# Design review: a minibinder for a plant cystatin domain

The starting design was a 70-residue, three-helix minibinder that sat against a cystatin domain from Pentapetalae, mainly through its second and third helices. All structures and binding changes described here were computed, and none was measured.

Target sequence: MLCDGICGIPGGWQPITNLKDPHVVEIAEFAVTQHNKVAKENLKFESVIKGETQVVAGMNYKLVLAAKDGEAENNYEAVVWEKAWLGYRNLTSFKIVHS

Starting binder: QENERELERMFREIIRLLRELGRSAAAFRFIRRHWEAFRNDMESEEERRRYYEEARALFRTAIEDLRALQ

Binder L18, F30, L58, A62 and L66 surrounded target W85. F30 also reached target M59 and A84, while L58 lay against target V55, A57 and G58. Binder D65 formed a salt bridge with target K83, hydrogen-bonded to W85 and touched L86. Binder R33 paired with target D21, and binder R23 hydrogen-bonded to the backbone of target W85 and L86. Binder H34 and E54 rested on target C7 and P10, respectively.

Each design was built from and compared with the best one so far, called the reference. Substitution positions always refer to the binder.

## 1. Positions 41, 54, 62 and 66

Carrying D to E at position 41, E to R at 54, A to R at 62 and L to K at 66, the binder was predicted to bind far less readily. No reliable pose emerged. Loop residue D41 had made no lasting contact, but E54 had touched target P10, and A62 and L66 had flanked target W85. Long, charged side chains may have suited that ring poorly, though no substitution could be blamed individually.

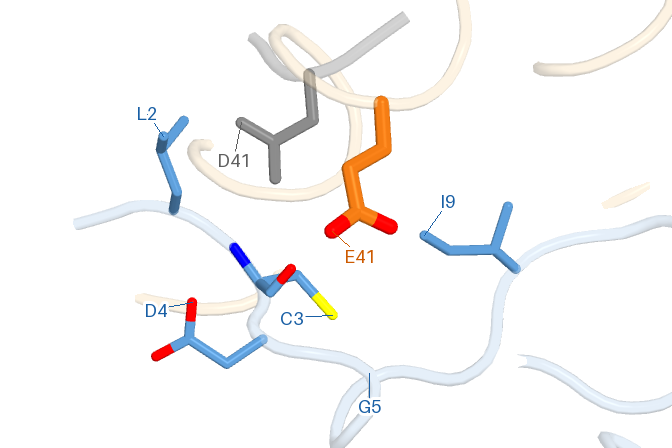
D to E at position 41, overlaid on the earlier pose near target C3, D4 and I9, with the old side chain gray, the new one orange and target residues blue. Only one of the repeated predictions is pictured each time, with dashes for its possible hydrogen bonds; the discussion ignores those that don't recur across predictions.

## 2. Positions 41, 54, 62 and 65

Once D to S at position 41, E to D at 54, A to L at 62 and D to E at 65 were in the sequence, predicted affinity was lower. The binder's placement became uncertain. Leucine may have crowded target W85, and the longer acid at 65 may have misaligned the bonds to target K83 and W85.

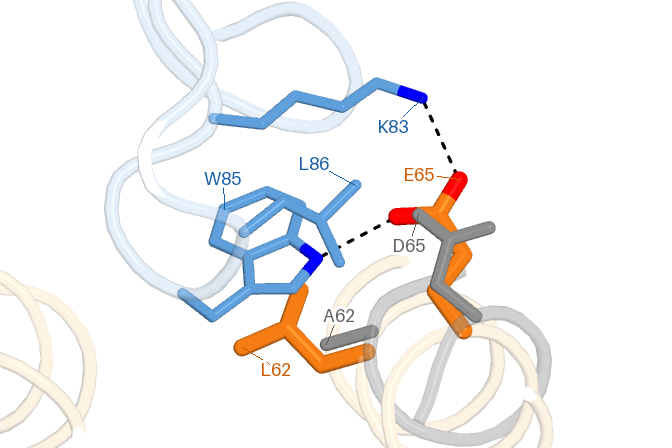
D to E at position 65 and A to L at 62, beside target K83, W85 and L86.

## 3. Positions 37, 41, 58 and 62

With A to N at position 37, D to E at 41, L to F at 58 and A to R at 62, modelled binding came out weaker than for the reference. The complex could not be modelled with confidence. Binder A37 had only grazed target C3, so the added bulk at 58 and 62, both against target W85, seemed the likelier cause.

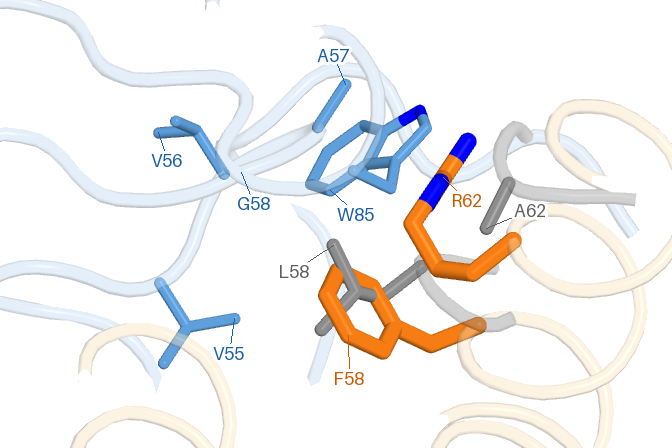
L to F at position 58 and A to R at 62, with target V55 to G58 and W85.

## 4. Position 54

The effect of E to W at position 54 was a large drop in predicted target engagement. This substitution in helix 3 was enough to leave no dependable pose. A bulky, rigid indole probably did not fit where the flexible glutamate had lain against target P10.

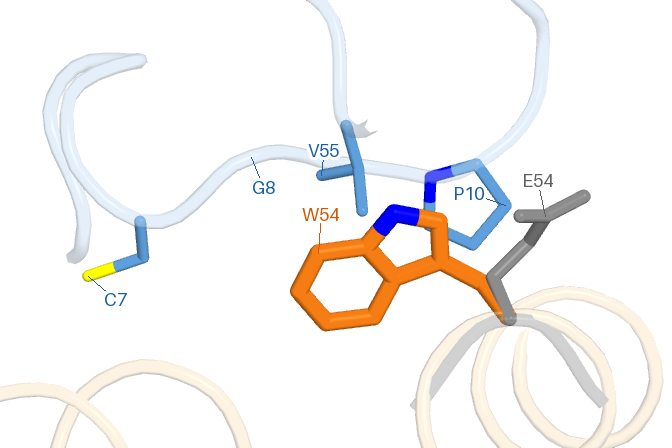
E to W at position 54, overlaid on the earlier pose near target C7, G8, P10 and V55.

## 5. Positions 18, 33, 51 and 58

Given L to M at position 18, R to P at 33, Y to Q at 51 and L to M at 58, the binder was predicted to bind about as before. Both methionines kept the leucines' contacts, consistent with their similar hydrophobic character. Position 51 stayed peripheral, and proline gave up the salt bridge to target D21. The pose shifted, and binder R23 and F30 lost contact with target W85. The contacts did not explain why these losses cost so little, and the reference was kept.

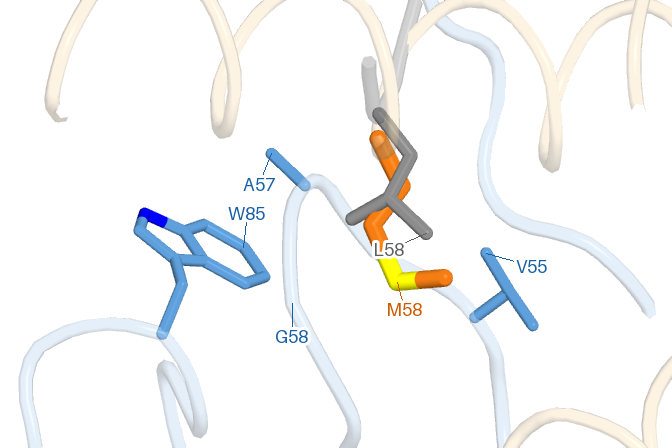
L to M at position 58, among target V55, A57, G58 and W85.

## 6. Position 57

Once A to L at position 57 was in place, predicted affinity was higher, and this design became the reference. The alanine in helix 3 had made no stable contact, whereas leucine reached target V55, plausibly burying more nonpolar surface. The binder also moved: its R50 gained packing and a hydrogen bond with target Q14, and its F30 traded target M59 for H23. Binder R23 lost both backbone hydrogen bonds. The gain may therefore have reflected the new pose as well.

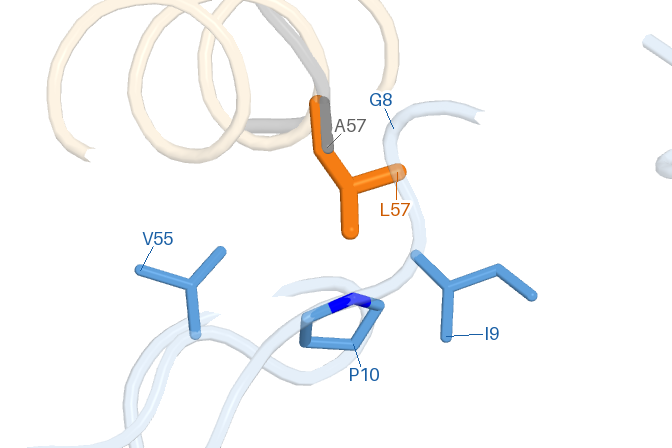
A to L at position 57, with the old binder overlaid on the new pose near target G8, I9, P10 and V55.

## 7. Position 61

With T to L at position 61, computed binding came out much weaker than for the reference. Leucine kept the threonine's contacts with target A57 and W85 and added target G8, but the hydrogen bond from binder R50 to target Q14 disappeared. The larger side chain may have strained the fit of helix 3 despite touching more of the target.

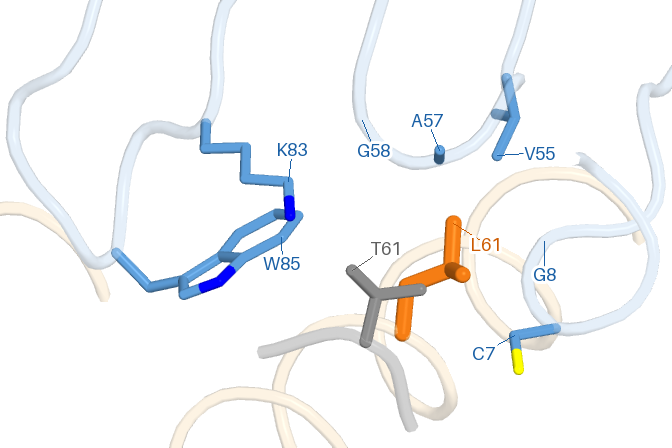
T to L at position 61, near target G8, A57 and W85.

## 8. Positions 33, 54, 56 and 58

Together, R to L at position 33, E to Q at 54, R to Q at 56 and L to W at 58 sharply reduced predicted engagement. No trustworthy pose remained. Binder R56 had been outside the interface, but R33 had contacted target D21 and H23, and E54 target Q14 and V55. Leucine could not form the salt bridge, and tryptophan may have overfilled the space between target V55, G58 and W85.

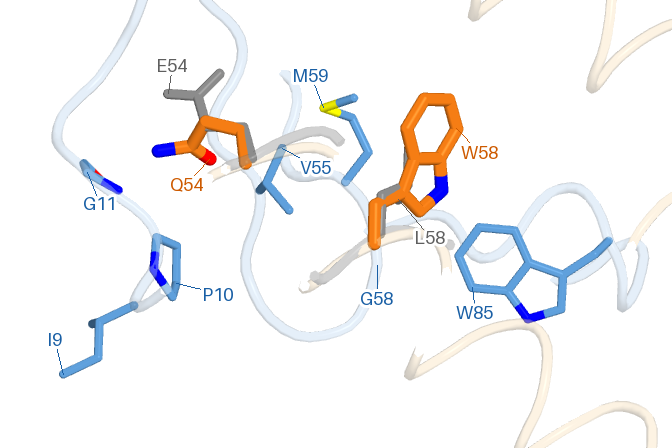
L to W at position 58 and E to Q at 54, overlaid on the earlier pose near target V55, G58 and W85.

## 9. Positions 54, 56, 58 and 66

Bearing E to A at position 54, R to Q at 56, L to I at 58 and L to K at 66, the binder was expected to bind far less readily. It found no well-defined placement. Alanine shortened the reach toward target Q14 and V55, while isoleucine's different branching and lysine's charge may have disturbed the packing around target W85.

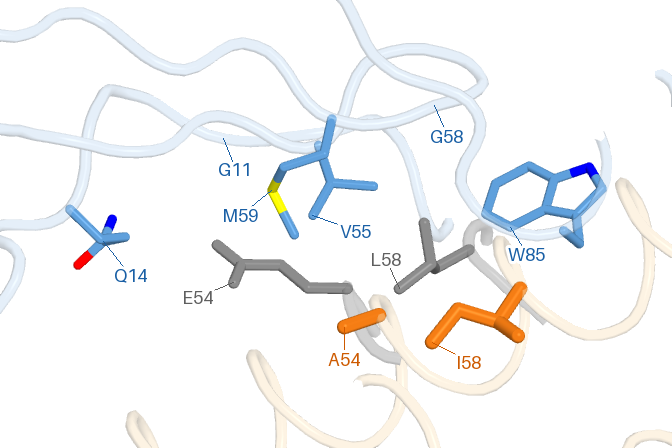
L to I at position 58 and E to A at 54, overlaid on the earlier pose near target Q14, V55 and W85.

## 10. Position 66

Once L to S at position 66 was introduced, predicted affinity was much lower. Leucine had covered part of target W85, and the short, polar serine no longer held that contact. No other contact change was noted, pointing to the importance of hydrophobic cover here.

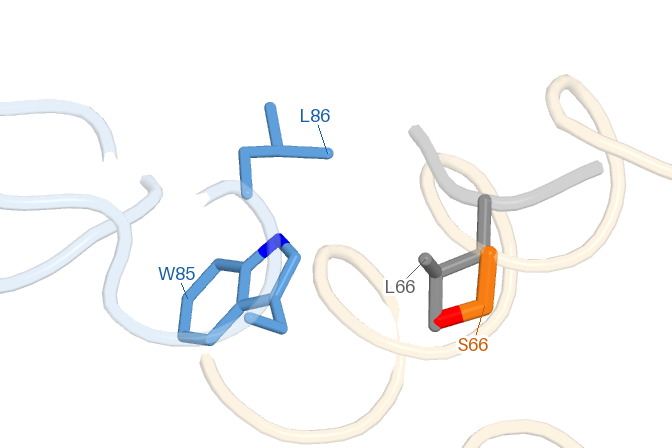
L to S at position 66, beside target W85 and L86.

## 11. Positions 18, 23 and 34

With L to M at position 18, R to G at 23 and H to R at 34, modelled binding came out stronger, and all three were carried forward. In helix 1, methionine packed against target W85, which leucine had by then only brushed. Glycine gave up faint loop contacts with target W85 and L86, and arginine lightly touched target V55 as well as M59. Binder F30 returned from target H23 to M59. Methionine's reach was a plausible contributor, but it was never tested alone.

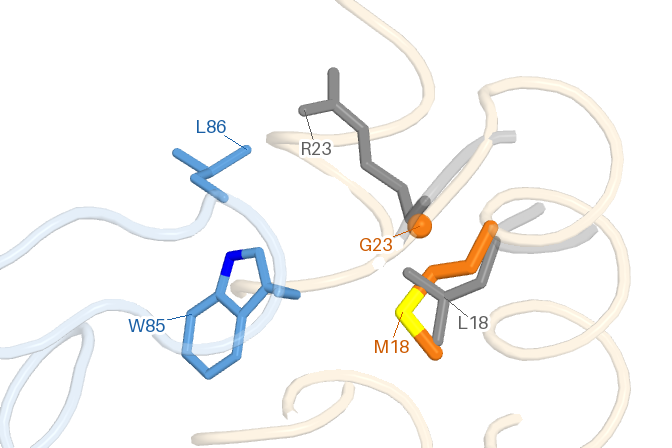
L to M at position 18 and R to G at 23, near target W85 and L86.

## 12. Positions 18, 27, 30 and 66

The combined effect of M to S at position 18, A to E at 27, F to Y at 30 and L to Y at 66 was greatly reduced engagement in the model. Serine lost target W85, and E27 only skimmed target A84. Binder Y30 left target M59, A84 and W85 for H23 and Y61. Binder Y66 packed against target W85 and L86 and hydrogen-bonded to the W85 backbone, and binder I31 also reached W85. These additions apparently could not replace the nonpolar packing lost at 18 and 30.

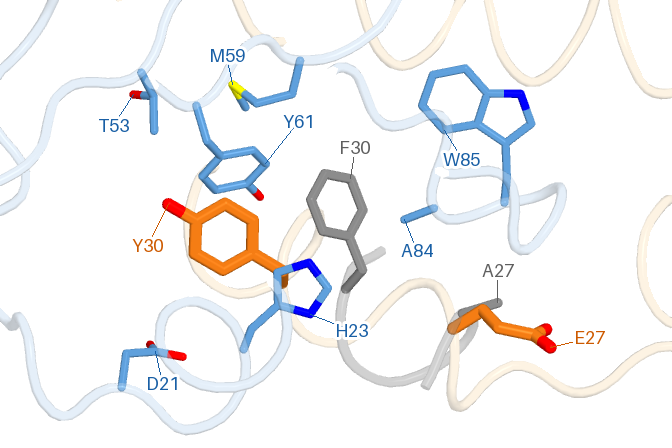
F to Y at position 30 and A to E at 27, with target H23, M59, Y61, A84 and W85.

## 13. Position 54

Carrying E to G at position 54, the binder was predicted to bind less readily. Packing against target V55 gave way to glancing contacts with target I6, G8, P10 and V55. Glycine removed the side chain and may also have loosened helix 3. With the tryptophan result, this suggested that the site needed an intermediate size.

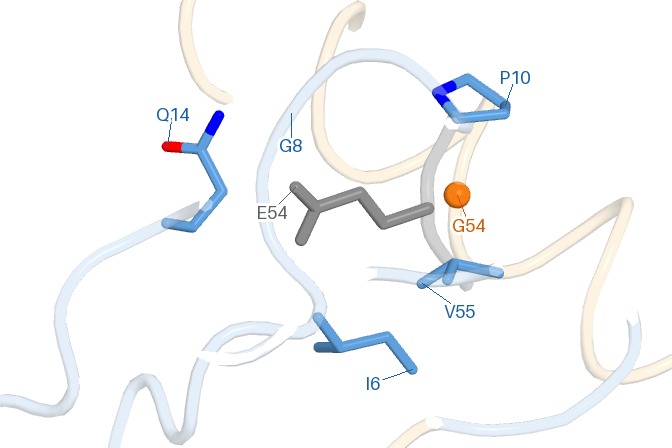
E to G at position 54, near target I6, G8, P10 and V55.

## 14. Positions 34, 62, 65 and 69

Once R to H at position 34, A to R at 62, D to Y at 65 and L to E at 69 were combined, expected affinity was far lower. The pose was no longer reliable. Binder R34 and L69 had been marginal contacts. More probably, the cost came from tyrosine abolishing the salt bridge to target K83, or from arginine at 62 crowding target W85.

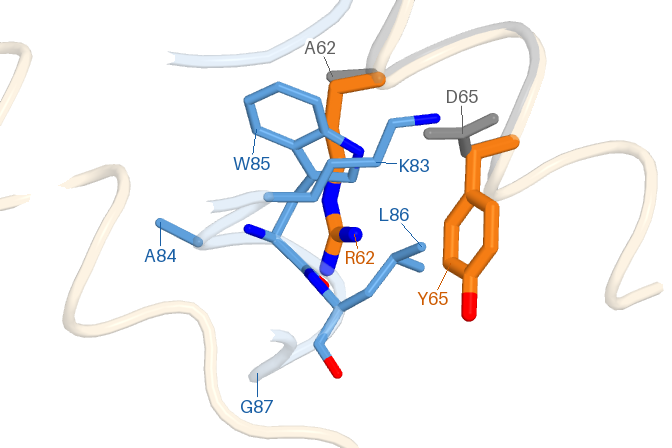
D to Y at position 65 and A to R at 62, overlaid on the earlier pose near target K83, W85 and L86.

## 15. Position 61

With T to S at position 61, predicted binding came out about equal to the reference, which was retained. Serine still contacted target A57 and W85, so threonine's methyl group appeared dispensable. Elsewhere, binder A27 gained target W85 and binder F30 lost target M59.

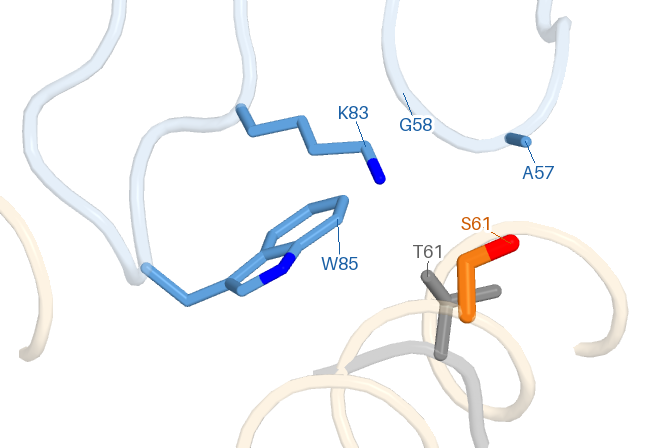
T to S at position 61, near target A57, G58 and W85.

## 16. Positions 14, 52, 55 and 61

Together, I to T at position 14, Y to L at 52, A to S at 55 and T to S at 61 improved predicted engagement, making this the new reference. The first three positions had no consistent target contact before or after. Binder S61 kept target A57 and W85, while binder L57 lost target V55. The contacts did not explain the gain. Since serine at 61 had been neutral alone, the others may have helped through the binder's own packing.

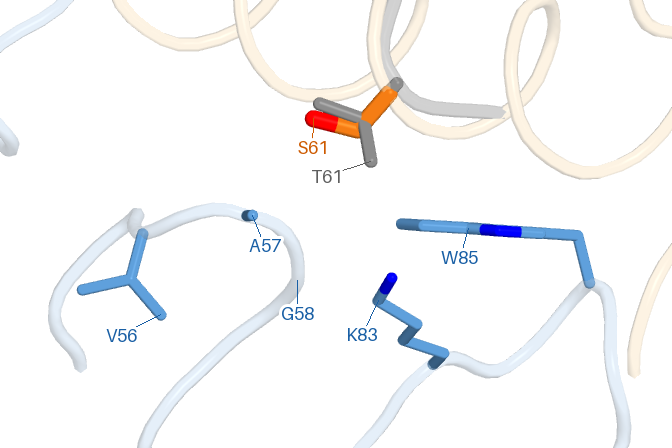
T to S at position 61, with target V56, A57, G58 and W85.

## 17. Positions 33, 50 and 54

Given R to Y at position 33, R to Q at 50 and E to P at 54, the binder was predicted to bind much less readily. Tyrosine lost the salt bridge to target D21, glutamine lost target Q14, and proline lay against target G11 instead of V55. The pose shifted, separating binder S61 from target W85 and costing binder D65 its packing on target K83. Proline, which lacks a backbone hydrogen-bond donor, may have distorted helix 3.

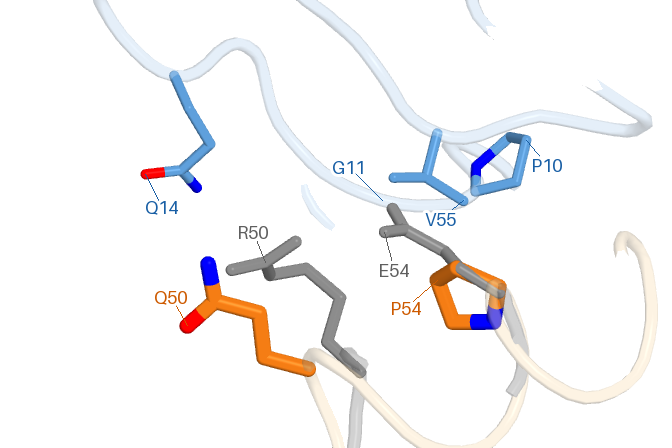
E to P at position 54 and R to Q at 50, with the old binder overlaid on the new pose near target G11, Q14 and V55.

## What the predictions favored

Design 16 was the best overall, with a confidently modelled interface and much stronger predicted binding than the start. It combined the substitutions from designs 6, 11 and 16.

Final binder: QENERELERMFRETIRLMRELGGSAAAFRFIRRRWEAFRNDMESEEERRRYLEESRLLFRSAIEDLRALQ

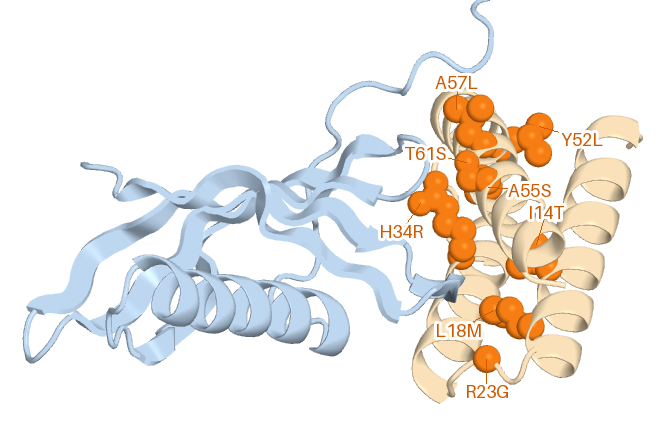
The final complex, with the target pale blue, the binder pale orange and side chains that differ from the start as orange spheres.

The predictions favored a close, largely nonpolar enclosure of target W85, formed by binder M18, F30, L58 and L66, with small residues at 61 and 62. Serine or threonine suited 61, and no design that enlarged A62 fared well, although it was never changed alone. Leucine was favored over alanine at 57, first contacting target V55 and finally G8. Glutamate at 54, against target V55, was never bettered.

Around this core, the best design kept binder D65 bonded to target K83 and W85, binder R33 paired with target D21, and binder R50 against target Q14. Support for these came only from combined substitutions, and one design lost the D21 bridge without a net cost.

The clearest things to avoid were tryptophan or glycine at 54, leucine at 61 and serine at 66. Less directly, the predictions also disfavored aromatic residues at 58, positive charge at 62 or 66, and proline within helix 3.